Mutating a minibinder against bacterial cytidine deaminase

The target was a bacterial cytidine deaminase, an enzyme that converts cytidine to uridine.

Target sequence: MGFEINRESLIFDEEHMELLAEAWRVREMAHIIGPTKVGCAVLTLNKRIFSGCNVEHRYRSHDVHAEVNAITNMVSAGERSIEVIAIAAERERFTPCGACMDWIMQFGTEGCKVLVQSRQGESGSMYTANELMPYYPK

Starting binder, a 92-residue minibinder: GKKVPFTPEEIDKLFKLVRFHARSYFEKYESQGTPLVQSMKKLKDAKSVKEMAAILKKISEKDLEEFFKHIHSLMGKDGNVVIQFVLNLVQQ

Folding the sequences together gives this model.
């Protein structure tokens, strides 16, 4: 019954778990042409949650990414500040693309965290937005 | 097993995580009406670590393993620290 534990690793708290669960839920709603469904959930400074999935267009340059969908839902509800953003997709080791990082850096708080999970039931990763895009001119 | 000490801050975080997983389990399996489901119903609303420990101590070893499988299904290896916290509480 001995486990290897790492209390110094990034450990998700209950708010992070709520966000990841919502990202996985909304991912199932994705409209895709390519192979990958993506879900995203944001937690705002006011502790509200907004989510979105990717919506792919037959003219692929018009695709809406899950991150953009979630953030625009947040903005449409009058919220402007992301404390945590969670992205769920069945993909091997990923982080948000550069365009999505631009969106995240624009609306992220100083300590904004980015959670990524590649398969529900596997370890996720937690980053600060700043470490994913250092020296961004915010 | 061997107890792993946690700081007060870690205990508060882990306490809330155990309540989260109890609620998640309850919501997923509540229709089954098993003893574990009834324990999760109480555990999700525990108001203190002492109350949580009392509830956990009444759960059979077999049922605790099922709860741990649920935690792993959501967190993978990241859930090991939550499971260790539960084991600490059962053993005190």
């Amino acid at each position: 019954m001995g486990f290897e534990i790492n209390r110094e690793s990034l450990i998700f708290d209950e708010e992070h778990m709520e966000l990841l669960a919502e990202a996985w839920r909304v991912r199932e709603m994705a409209h895709i042409i390519g192979p990958t469904k993506v879900g995203c959930a944001v937690l705002t400074l006011n502790k509200r949650i907004f989510s979105g999935c990717n919506v792919e267009h037959r003219y692929r340059s018009h695709d809406v990414h899950a991150e953009v969908n979630a953030i625009t839902n947040m903005v449409s509800a009058g919220e402007r500040s992301i404390e945590v953003i969670a992205i769920a997709a069945e993909r091997e080791r990923f982080t948000p693309c550069g365009a999505c990082m631009d969106w995240i850096m624009q609306f992220g708080t100083e300590g904004c965290k980015v959670l990524v999970q590649s398969r529900q039931g596997e370890s996720g990763s937690m980053y600060t937005a700043n470490e994913l895009m250092p020296y961004y001119p915010k | 097993g061997k107890k792993v000490p946690f700081t007060p801050e870690e205990i508060d975080k882990l306490f809330k995580l155990v309540r989260f997983h109890a609620r998640s389990y309850f919501e997923k399996y509540e229709s089954q009406g098993t003893p574990l489901v009834q324990s999760m119903k109480k555990l999700k609303d525990a108001k203190s670590v002492k109350e949580m420990a009392a509830i956990l101590k009444k759960i059979s070893e077999k049922d605790l393993e099922e709860f741990f499988k649920h935690i792993h299904s959501l967190m993978g290896k990241d859930g090991n620290v939550v499971i260790q916290f539960v084991l600490n509480l059962v053993q005190q």

The site comprised the target's N-terminal stretch around F3, I5 and R7, a largely acidic patch formed by D13, E14, M17 and E18, and a strand and loop running from Q117 to G124. The binder met it with an N-terminal loop and helices 1, 4 and 5.

Every verdict on binding came from a prediction, and the structures too were computed rather than measured. Each mutant was made from the best design so far, called the reference, and compared with it.

Mutant 1. F20L was likely a large setback relative to the starting design. On binder helix 1, F20 had rested against target M17 and E18; with leucine there, the binder could not be placed reliably. Leucine is hydrophobic but smaller and not flat, so the broad face of the ring probably mattered.

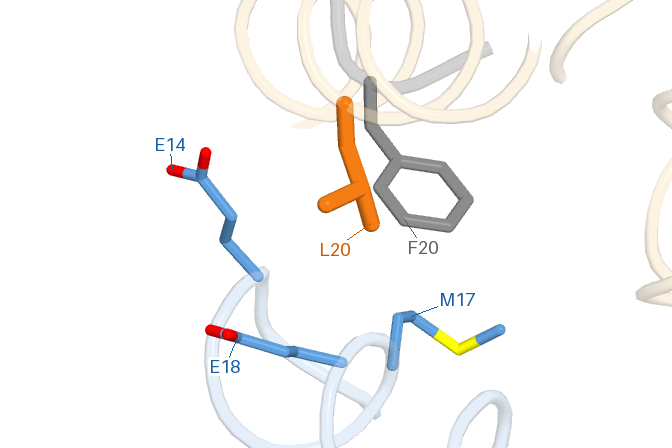
F20L, with the old side chain in gray, the new one in orange, and target E14, M17 and E18 in blue. Dashes in these pictures mark polar contacts in a single prediction; the description keeps to bonds found in a majority of the models.

Mutant 2. The predicted interface for K13H was far worse than that of the reference. Binder K13, also on helix 1, had lain against target D13, and the mutant gave no trustworthy model of the complex. Histidine is shorter and mostly uncharged, which plausibly made it a poor partner for the aspartate.

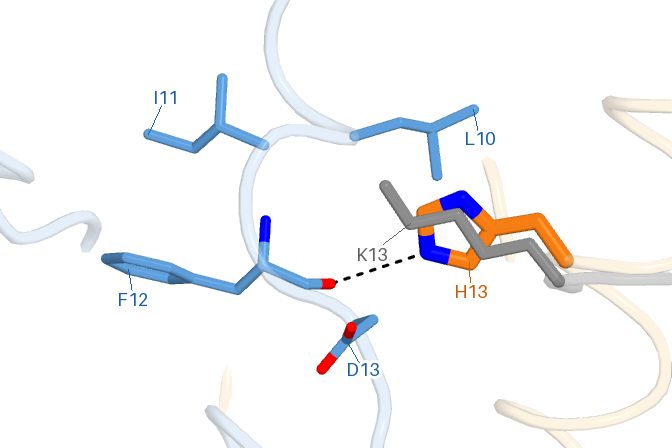
K13H, shown with target L10, I11, F12 and D13.

Mutant 3. Computed binding strength for F20R seemed far lower than for the reference. The ring that had covered target M17 and E18 was gone, and no dependable arrangement emerged. Arginine might look attractive beside a glutamate, but together with the leucine result, this suggested that the position needed aromatic packing more than an opposite charge.

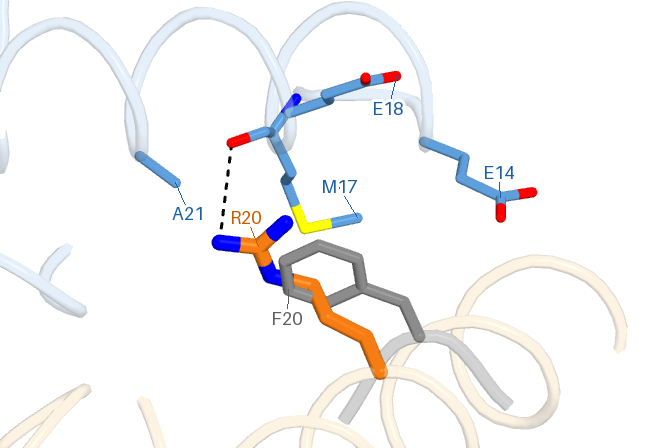
F20R beside target E14, M17, E18 and A21.

Mutant 4. Relative to the reference, D78N greatly weakened the modelled association. Binder D78, on helix 5, had touched target S123 and formed a hydrogen bond to it; the mutant's placement was uncertain. Asparagine has nearly the same shape, so the likely cause was the loss of the charged carboxylate, a stronger hydrogen-bond acceptor than an amide.

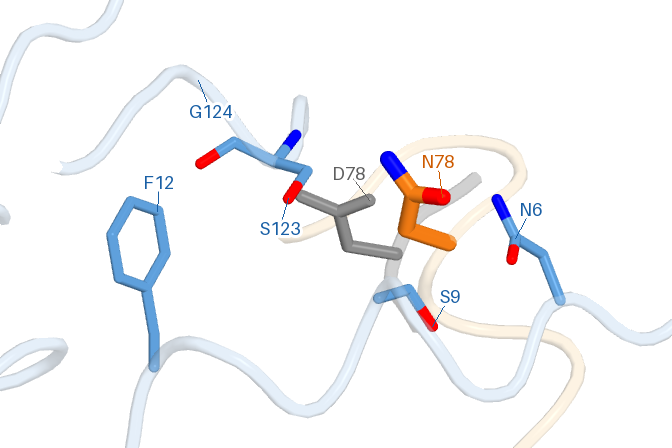
D78N among target N6, S9, F12, S123 and G124.

Mutant 5. The R23V change was predicted to hurt binding badly. From helix 1, binder R23 had formed a salt bridge with target E18. Valine offers neither the reach nor the charge for that pairing, and its β-branched shape suits helices poorly. Either drawback could have contributed to the lack of a convincing complex.

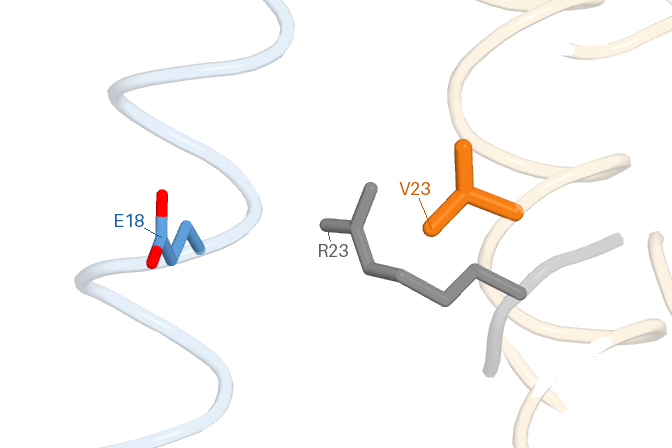
R23V and target E18.

Mutant 6. Q84I was likely a setback. Binder Q84, on helix 5, had leaned on target I5, whereas the mutant had no well-defined binding position. Isoleucine would seem a natural neighbor for another isoleucine, so the contacts did not explain this result.

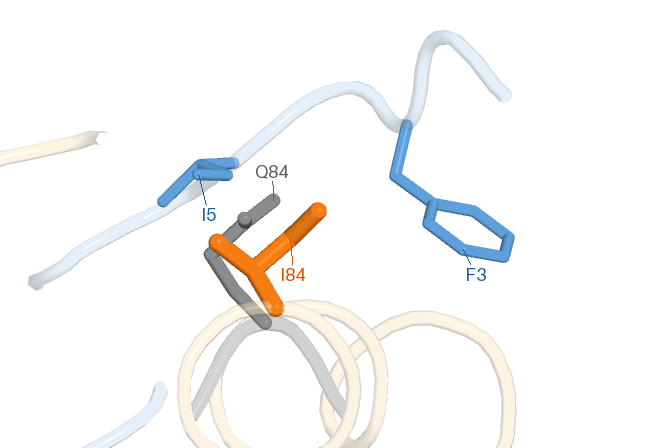
Q84I near target F3 and I5.

Mutant 7. The computed interface for R23L was worse than that of the reference. The salt bridge to target E18 disappeared, and leucine found no consistent contact in its place. Leucine suits a helix better than valine, perhaps explaining the milder penalty, but both mutations pointed to the value of arginine's long, charged side chain.

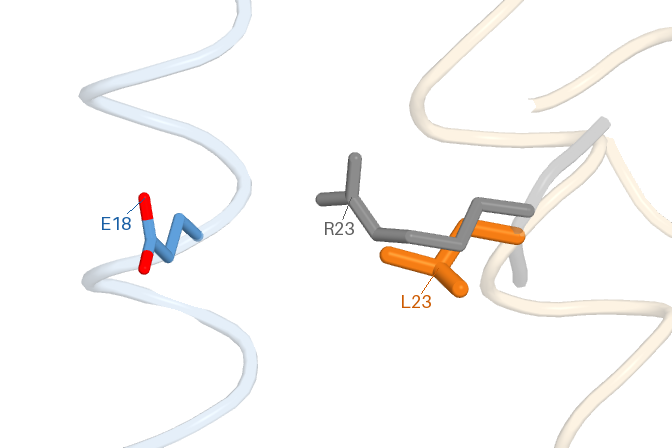
R23L and target E18.

Mutant 8. Predicted binding strength for L17W was far lower than for the reference. Binder L17 had sat against target D13 and E14, between K13 and F20 on the contact face of helix 1. No reliable complex was obtained with tryptophan, whose bulky rings may not have fitted there.

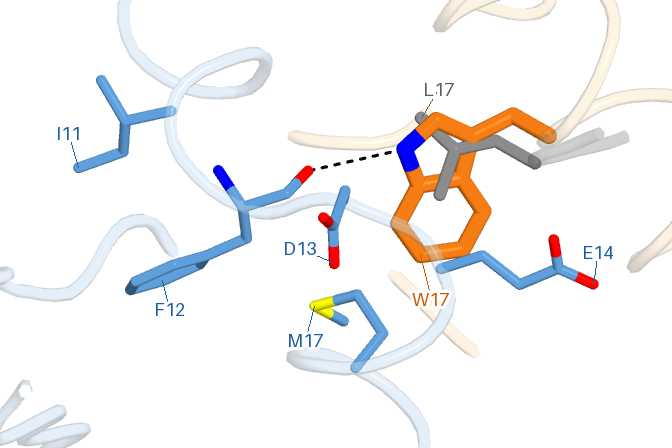
L17W with target I11, F12, D13, E14 and M17.

Mutant 9. Relative to the reference, L17N sharply weakened the predicted association. Leucine's contacts with target D13 and E14 again gave way to an uncertain placement. Excess bulk could not explain this case; more likely, the small polar amide lacked the nonpolar surface that leucine had supplied.

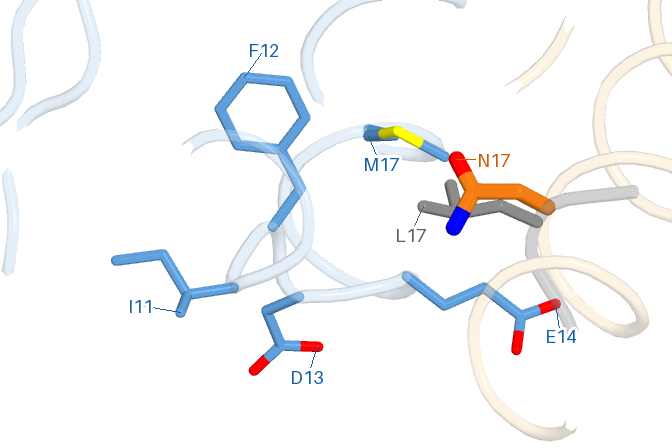
L17N with target I11, F12, D13, E14 and M17.

Mutant 10. F6I was likely an improvement, and it became the reference. In the binder's N-terminal loop, F6 had only grazed target R7. Isoleucine instead nestled against target M1, F3 and I5 and made a backbone-to-backbone hydrogen bond with F3. Nearby, binder K3 gained contact with target I5, while binder V4 paired its backbone with that of I5 and touched R7. β-branched residues favor extended conformations, so isoleucine may have helped the loop lie alongside the target like a strand.

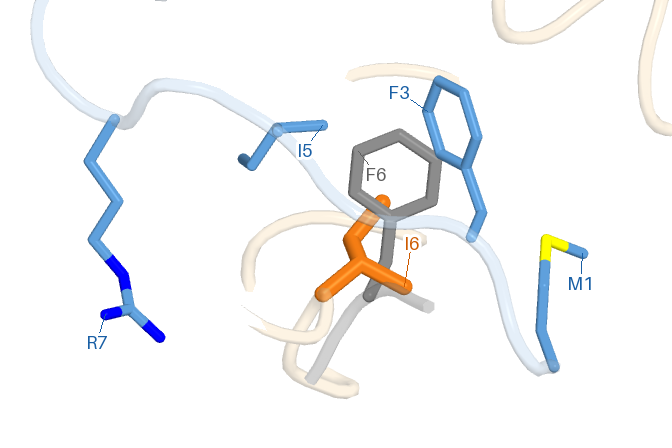
F6I alongside target M1, F3, I5 and R7.

Mutant 11. The predicted interface for F85W was better than that of the reference, and the mutation was carried forward with F6I. On binder helix 5, both the old and new rings met target F3. The larger indole may have covered that aromatic side chain more fully, although it gained no new partner. Binder I6 lost its contact with target M1, which was apparently dispensable.

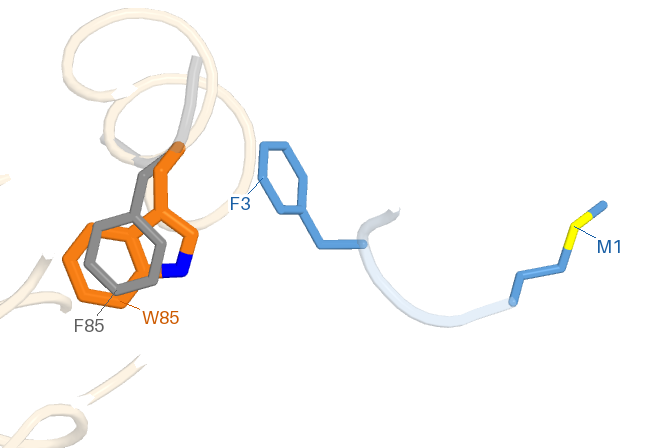
F85W near target M1 and F3.

Mutant 12. Binding strength for L17K was expected to be far lower than for the reference. Binder L17 had contacted target D13, yet offering that aspartate a positive charge produced no credible complex. With tryptophan, asparagine and lysine all disfavored, the position appeared to need a medium-sized hydrophobic residue despite its acidic surroundings.

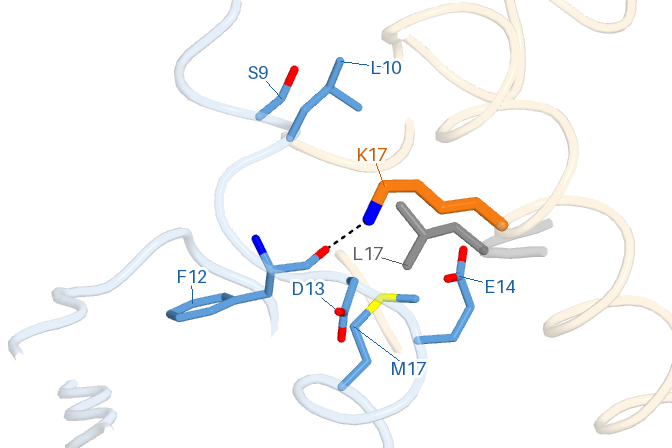
L17K among target S9, L10, F12, D13, E14 and M17.

Mutant 13. Relative to the reference, L74A strengthened the modelled association, and it joined F6I/F85W. On binder helix 4, L74 had made a backbone hydrogen bond to target Q117 and pressed against Q120. Alanine gave up the Q120 contact, kept the Q117 bond and added a backbone hydrogen bond to target R119, as did neighboring binder S73. Trimming the side chain probably let the target loop settle against the binder's backbone.

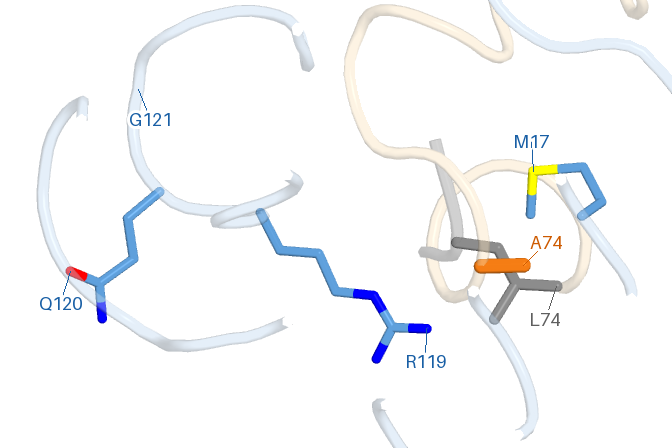
L74A with target M17, R119, Q120 and G121.

Mutant 14. The V4K change was predicted to hurt binding. This binder loop position kept its backbone pairing with target I5, and lysine added a contact with target R7. Elsewhere, binder K13 lost touch with target D13, and binder S73 lost its hydrogen bond to target R119. Placing two positive charges together, or removing a β-branched residue from the loop, may have shifted the binder.

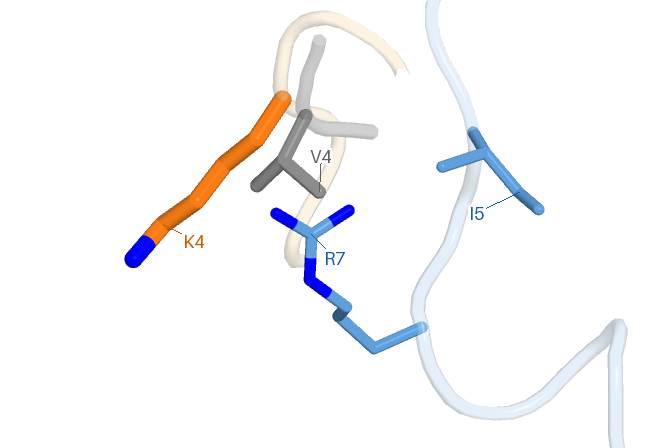
V4K beside target I5 and R7.

Mutant 15. Q84F was likely a setback. In this reference, binder Q84 lay against target F3; phenylalanine did the same, while binder F20 lost its contact with target E14. As with isoleucine earlier, a more hydrophobic residue brought no benefit here, and the local contacts offered no clear reason.

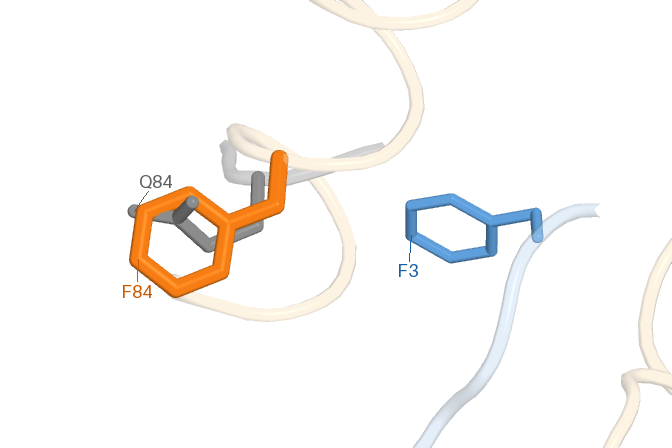
Q84F and target F3.

Mutant 16. The computed interface for I6Y was far worse than that of the reference. Binder I6 had fitted against target F3 and I5 and bonded to the backbone of F3, but tyrosine merely brushed I5 and R7. The backbone pairing of binder V4 with target I5 also vanished. On helix 1, binder L17 traded target M17 for E14, binder F20 lost E14, and binder K13 gained a hydrogen bond to the backbone of target L10. Like the original phenylalanine, this aromatic ring seemed to keep the loop from lying along the target.

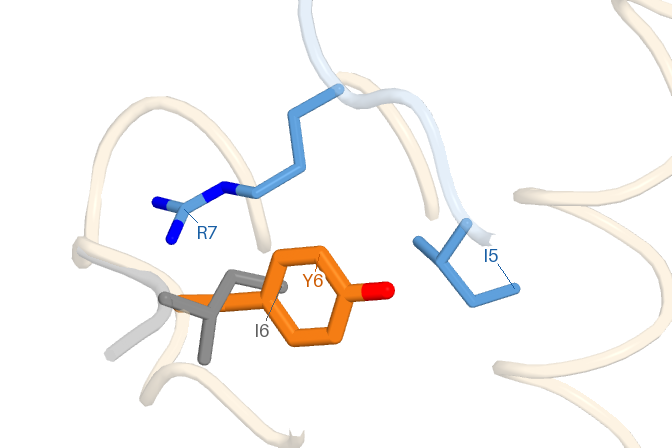
I6Y with target I5 and R7, the old binder superimposed on the new pose.

The best design overall was F6I/L74A/F85W, which had a confidently modelled interface and was predicted to bind far better than the starting design.

Final sequence: GKKVPITPEEIDKLFKLVRFHARSYFEKYESQGTPLVQSMKKLKDAKSVKEMAAILKKISEKDLEEFFKHIHSAMGKDGNVVIQWVLNLVQQ

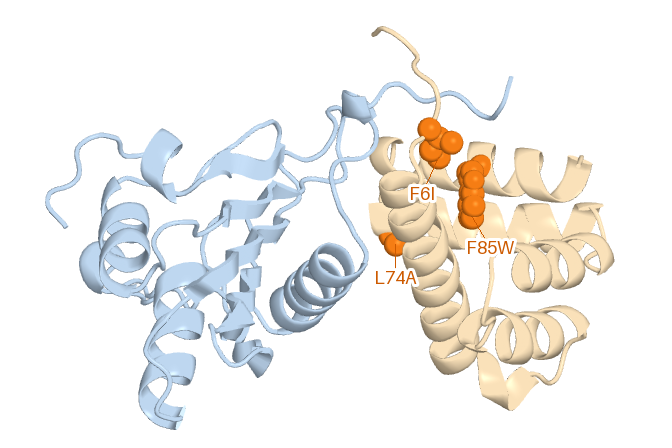
The whole final complex, with the target in pale blue, the binder in pale orange, and the side chains changed by F6I/L74A/F85W as orange spheres.

Along the target's N-terminal stretch, the predictions favored a binder loop that paired backbone to backbone with target F3 and I5. Valine at binder position 4 and isoleucine at 6 suited this arrangement, whereas lysine at 4 or an aromatic ring at 6 did less well. On binder helix 5, tryptophan at 85 was preferred against target F3, but glutamine at 84 outperformed both hydrophobic replacements.

At the acidic patch, the predictions favored keeping the face of binder helix 1 intact: lysine at 13 beside target D13, leucine at 17 and phenylalanine at 20 against target M17, and arginine at 23 reaching target E18. Every substitution tried at these positions fared worse, including positive charges at 17 and 20, so nearby acids were a poor reason to give up hydrophobic packing.

At the target's Q117 to G124 segment, the predictions favored a small residue at binder position 74, with backbone hydrogen bonds to target Q117 and R119, and an aspartate at 78 facing target S123. The things to avoid there were leucine's extra bulk at 74 and a neutral amide in place of the charge at 78.